A nanobody against a Leptotrichiaceae VRR-NUC domain-containing protein

Target sequence: MNEKSLENKIKKHLKDNKHYYIKTHGSVFGKAGVPDLVACIDGKFIGIELKNPNGKGKISKLQIYNLDAILQSGGCTLLTDNYGDYIDFYNEITKKN

Starting nanobody: QVQLVESGGGLVQAEGSLRLSCLVSGDIFKFAILGWYRQAPGKQREFVARIDHLDVERYADSVRGRFTISKDNSKKTLYLQMGSLQPEDTAVYYCRLKFPGDYWGQGTQVTVSS

The target site combined helical residues (including Ile64, Leu67, Leu71, Phe89 and Glu92), a strand running from Thr77 to Thr80, and neighbouring loops. All three of the nanobody's binding loops, CDR1 to CDR3, reached it. Numbering is sequential along each chain, without an antibody scheme. Every structure and outcome here was computed, and none was measured. Each step mutated the best design so far, the incumbent, and was compared with it.

Step 1 mutated CDR2 leucine 54 to asparagine and was classed as affinity-reducing in the prediction. The leucine had rested against target Phe89 and Glu92, whereas the mutant could not be placed reliably. A polar amide was probably a poor partner for the aromatic ring.

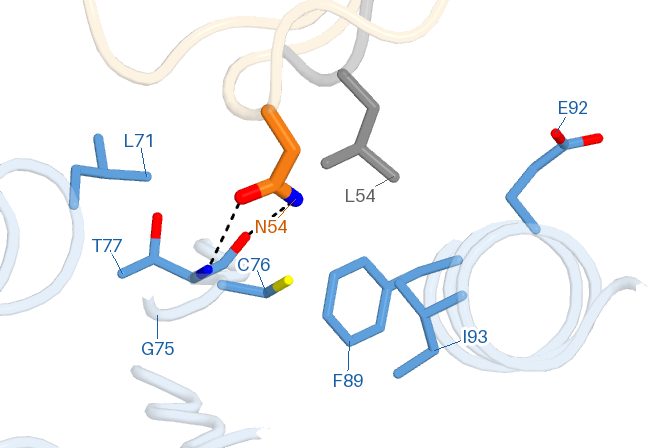
Leucine 54 to asparagine near target Phe89 and Glu92, with the old side chain gray, the new one orange and target residues blue. Throughout, dashed lines are the polar contacts of just the one model drawn; the text counts only contacts that most of the models share.

In step 2, changing CDR2 histidine 53 to asparagine raised affinity in silico, and the mutant became the incumbent. Both residues hydrogen-bonded to the backbone of target Thr77, so the smaller amide may simply have fitted better. Binder Phe31 gained contact with target Leu79, while binder Asp27 lost its salt bridge to target Lys61.

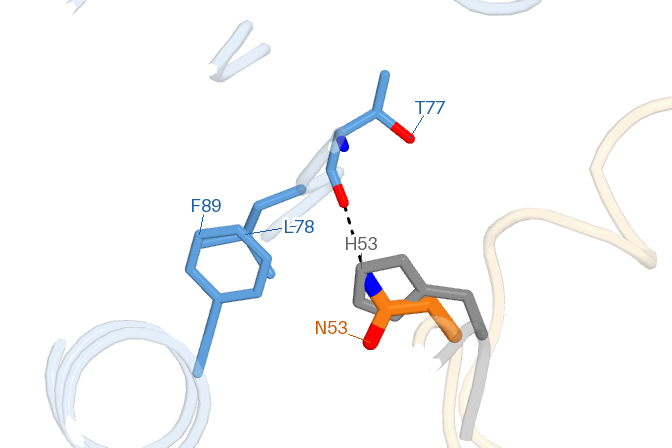
Histidine 53 to asparagine, with target Thr77, Leu78 and Phe89.

Step 3, leucine 54 to isoleucine, read as a loss for predicted binding. The side chain left target Phe89, Glu92 and Ile93 for Cys76, and binder Phe31 lost target Leu79. Branching next to the backbone may have suited this spot less well.

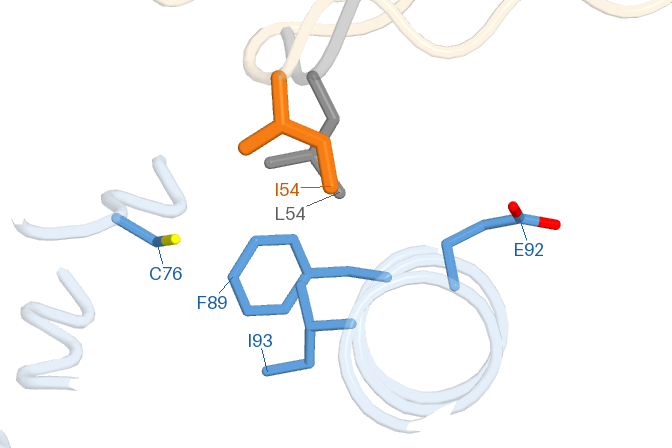
Leucine 54 to isoleucine, with target Cys76, Phe89, Glu92 and Ile93.

After step 4 changed CDR3 phenylalanine 99 to proline, predicted affinity was higher, and the mutation was kept. Proline covered the same target residues, Leu79, Thr80 and Asp81, while binder Pro100 lost target Leu79. The contacts did not explain the gain, though proline may have stiffened the loop usefully.

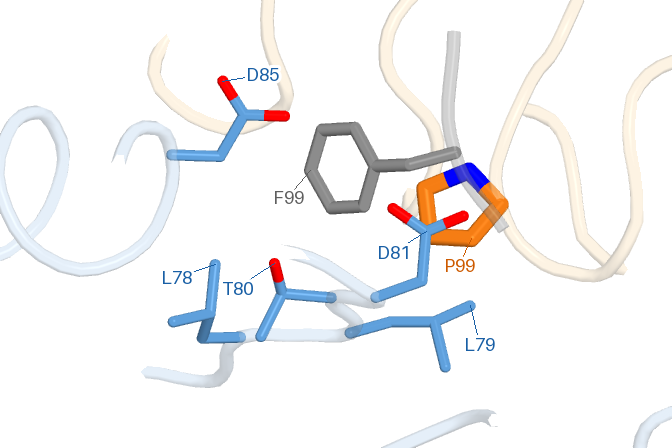
Phenylalanine 99 to proline, with target Leu79, Thr80 and Asp81.

Step 5, CDR3 lysine 98 to arginine, was classed as affinity-enhancing by the model and carried forward. The salt bridge moved from target Asp81 to Asp85, which binder Arg50 gave up, and binder Pro100 regained target Leu79. Arginine's broad charged group plausibly suited this acidic patch.

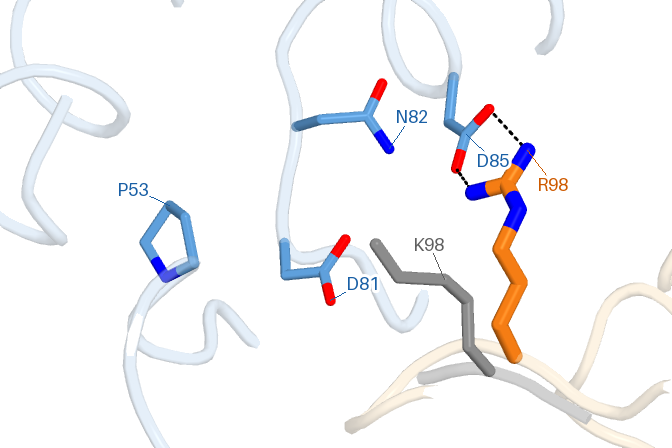
Lysine 98 to arginine, with target Asp81 and Asp85.

In step 6, leucine 54 to valine was expected to lower affinity. Valine still met target Phe89 and Glu92, but binder Pro100 shifted from target Leu79 to Lys58, and binder Arg50 regained target Asp85. The shorter, branched side chain may have seated the nanobody differently.

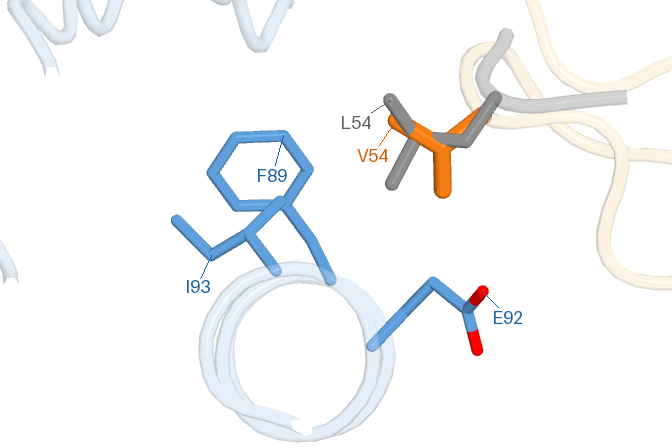
Leucine 54 to valine, with target Phe89, Glu92 and Ile93.

Step 7 paired CDR1 phenylalanine 31 to leucine with CDR3 tyrosine 103 to phenylalanine, a large loss for predicted binding. Phe31 had spanned target Leu67, Asp68, Leu71 and Leu79, while leucine reached only Ile64 and Leu67. Without its hydroxyl, binder residue 103 lost a hydrogen bond to the backbone of target Lys56. Either mutation could have contributed.

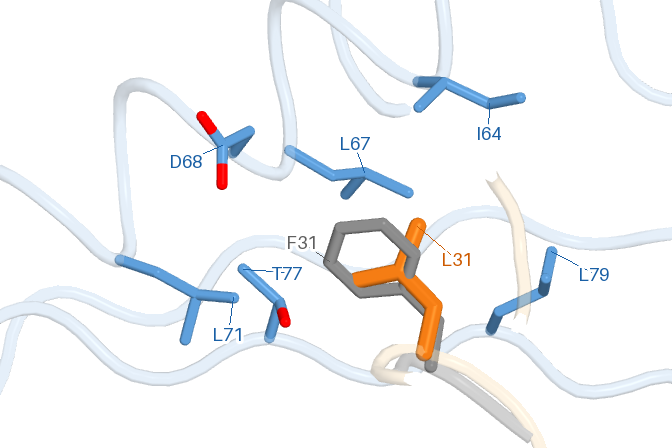
Phenylalanine 31 to leucine, with target Ile64, Leu67, Leu71 and Leu79.

After step 8 combined aspartate 52 to asparagine with leucine 54 to isoleucine, both in CDR2, predicted affinity was about the same, and the incumbent stayed. Asn52 grazed target Phe89, where aspartate had made no lasting contact, and Ile54 retained target Phe89 and Glu92. The asparagine may have offset a cost of isoleucine, but the background had also changed since step 3.

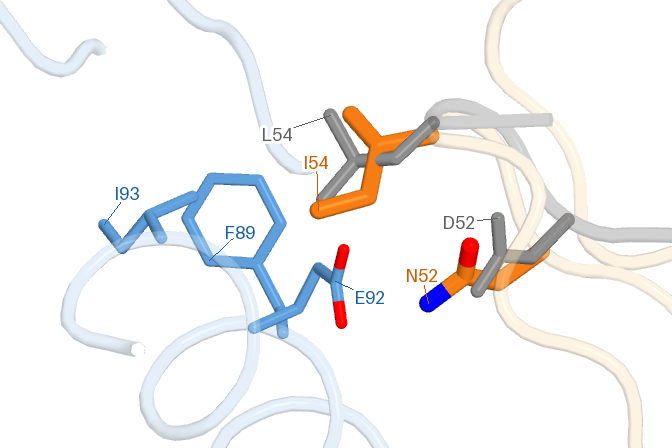
Aspartate 52 to asparagine and leucine 54 to isoleucine, with target Phe89, Glu92 and Ile93.

Step 9, phenylalanine 31 to asparagine, was classed as strongly affinity-reducing in the prediction. No dependable binding arrangement emerged. A small polar residue presumably could not replace a ring lying across target Leu67, Leu71 and Leu79.

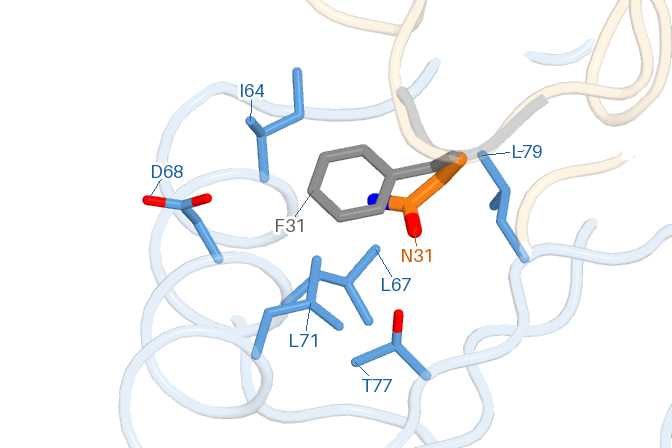
Phenylalanine 31 to asparagine, laid onto the earlier design's pose, with target Leu67, Leu71 and Leu79.

In step 10, phenylalanine 31 to isoleucine sharply lowered affinity in silico. Isoleucine kept target Leu67 and Leu79 and added Ile64, but lost Asp68 and Leu71. Hydrophobicity alone seemed insufficient without the ring's breadth.

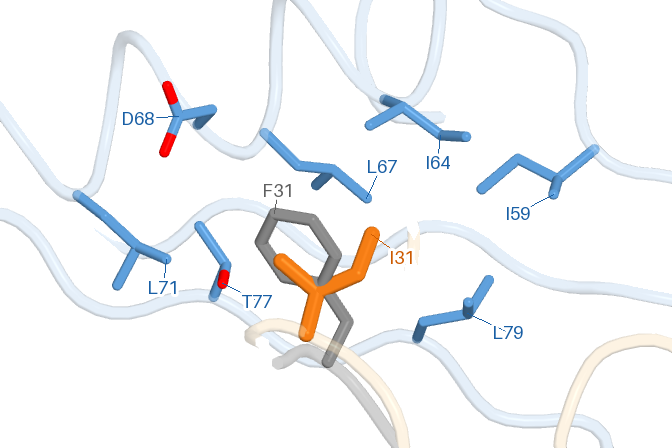
Phenylalanine 31 to isoleucine, with target Ile64, Leu67, Leu71 and Leu79.

Step 11, phenylalanine 31 to lysine with CDR2 arginine 50 to valine, was a major loss for modelled binding. The complex could not be predicted with confidence. The pair put a charge where the ring had met target leucines and removed Arg50's salt bridge to target Asp88, so their costs could not be separated.

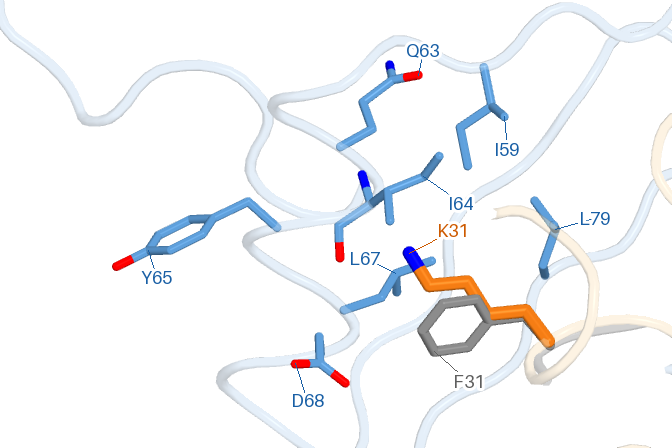
Phenylalanine 31 to lysine, laid onto the earlier design's pose, with target Ile64, Leu67 and Asp68.

After step 12 changed CDR1 isoleucine 28 to phenylalanine and CDR3 proline 100 to serine, computed affinity was essentially unchanged, and neither was kept. Phe28 extended from target Ile64 to Ile59 and Leu79. Ser100 traded proline's contacts with target Lys51, Gly57 and Leu79 for packing and a backbone hydrogen bond at Ile59. Gains and losses may have cancelled.

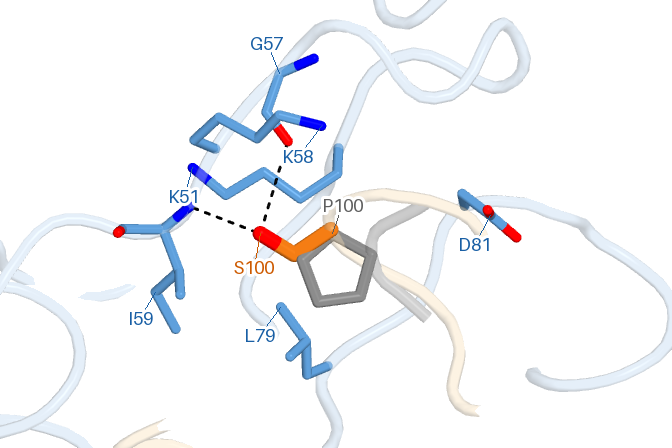
Proline 100 to serine, with target Lys51, Gly57, Ile59 and Leu79.

Step 13, CDR2 valine 56 to leucine, was classed as affinity-reducing by the model. Both residues leaned on target Glu92, so the added bulk found no new partner. Binder Pro100 lost target Leu79 and binder Arg50 gained target Asp85, but the cause of the decline was unclear.

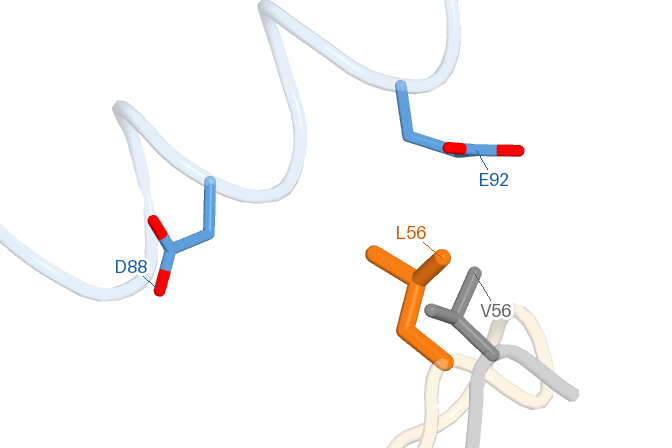
Valine 56 to leucine, with target Asp88 and Glu92.

In step 14, CDR1 isoleucine 33 to threonine with proline 100 to alanine was expected to raise affinity, and both entered the incumbent. Thr33 gave up isoleucine's contact with target Asp85. Ala100 kept target Lys51 and Leu79 and exchanged Gly57 for Lys58 and Ile59. Binder Gly101 gained a backbone-to-backbone hydrogen bond with target Gly57, and binder Tyr103 a hydrogen bond to target Lys58. CDR3 may have settled more closely, though neither mutation was tried alone.

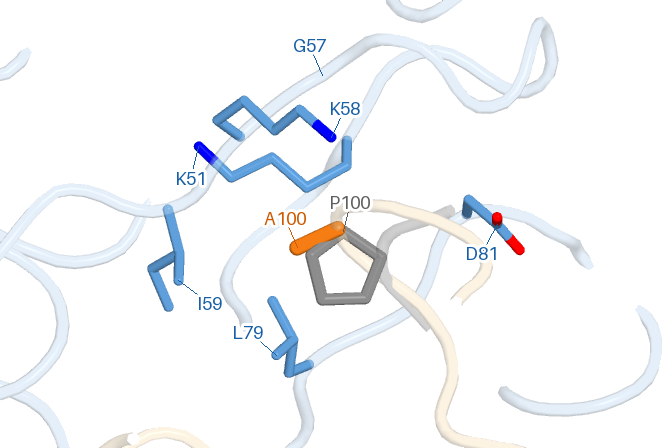
Proline 100 to alanine, with target Lys51, Lys58, Ile59 and Leu79.

Step 15, arginine 50 to leucine, came out as a loss for predicted binding. Arginine had by then only brushed target Asp88, leucine made no stable contact, and binder Gly101 lost its bond to target Gly57. A positive charge near target Asp85 and Asp88 may have helped even at a distance.

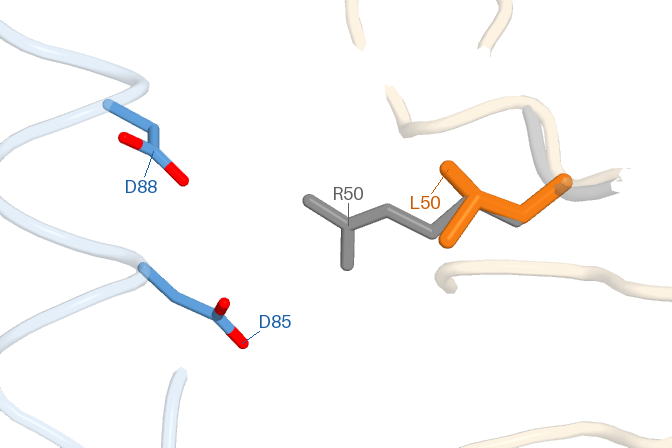
Arginine 50 to leucine, with target Asp85 and Asp88.

After step 16 combined leucine 54 to isoleucine with alanine 100 to proline, predicted affinity was far lower. Ile54 retained target Phe89 and Glu92, but Pro100 lost target Lys51 and Leu79, and binder Tyr103 lost its bond to target Lys58. This fitted a preference for alanine, although isoleucine had also fared worse alone in step 3.

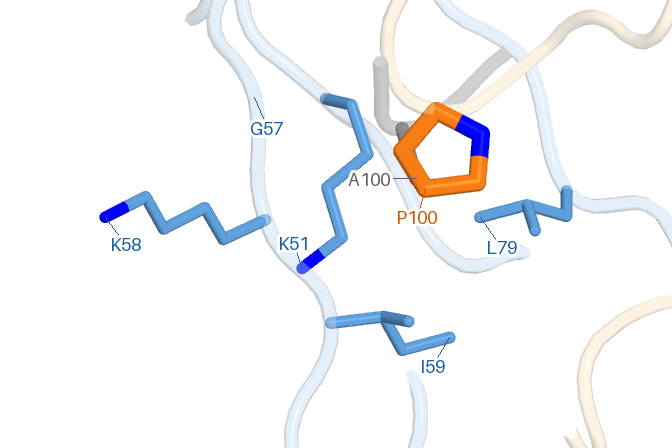
Alanine 100 to proline, with target Lys51, Lys58, Ile59 and Leu79.

Step 17, asparagine 53 to aspartate, was classed as strongly affinity-reducing in the prediction. The hydrogen bond to the backbone of target Thr77 gave way to glancing contact with Thr77 and Leu78, and binder Ala100 lost target Leu79. Histidine and asparagine can both donate a side-chain hydrogen bond, whereas charged aspartate cannot, which probably explained the drop.

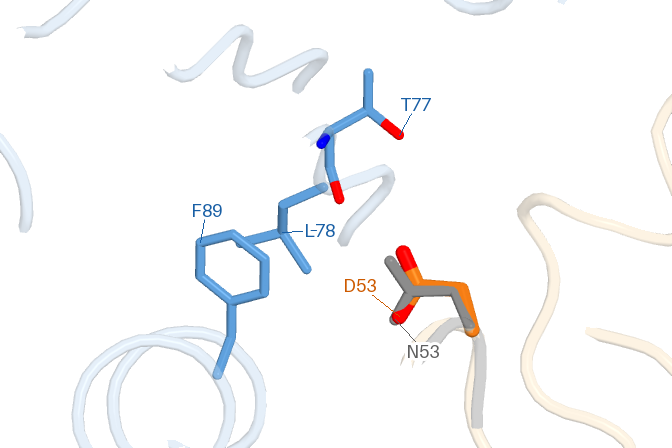
Asparagine 53 to aspartate, with target Thr77, Leu78 and Phe89.

The best design came from step 14 and carried Thr33, Asn53, Arg98, Pro99 and Ala100. Its interface was modelled with confidence, and its predicted binding was far better than at the start.

Final nanobody: QVQLVESGGGLVQAEGSLRLSCLVSGDIFKFATLGWYRQAPGKQREFVARIDNLDVERYADSVRGRFTISKDNSKKTLYLQMGSLQPEDTAVYYCRLRPAGDYWGQGTQVTVSS

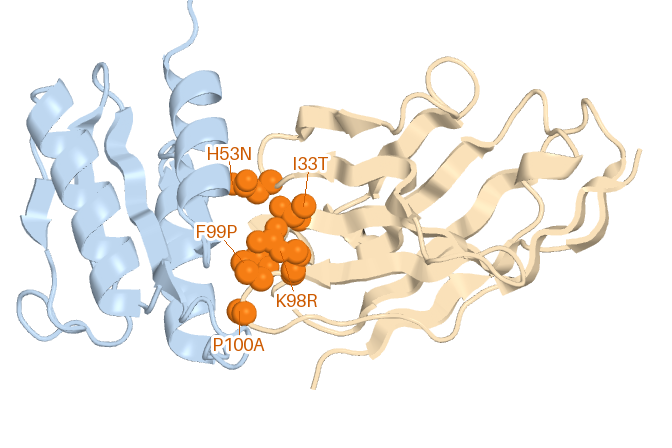
The final complex, with the target pale blue, the binder pale orange and side chains that differ from the start as orange spheres.

Overall, the predictions favored phenylalanine at binder position 31, across target Leu67, Leu71 and Leu79, and leucine at 54, against target Phe89 and Glu92. Position 53 needed a neutral hydrogen-bond donor for the target Thr77 backbone, with asparagine preferred. Arginine at 98 suited target Asp81 and Asp85, pairing with both in the final model. Compact residues did best around target Leu79: proline at 99 and, alongside Thr33, alanine at 100.

The predictions argued against smaller or polar replacements at binder position 31, asparagine or valine at 54, aspartate at 53, and leucine at 50 or 56. Isoleucine at 54 was at best neutral, and then only with Asn52.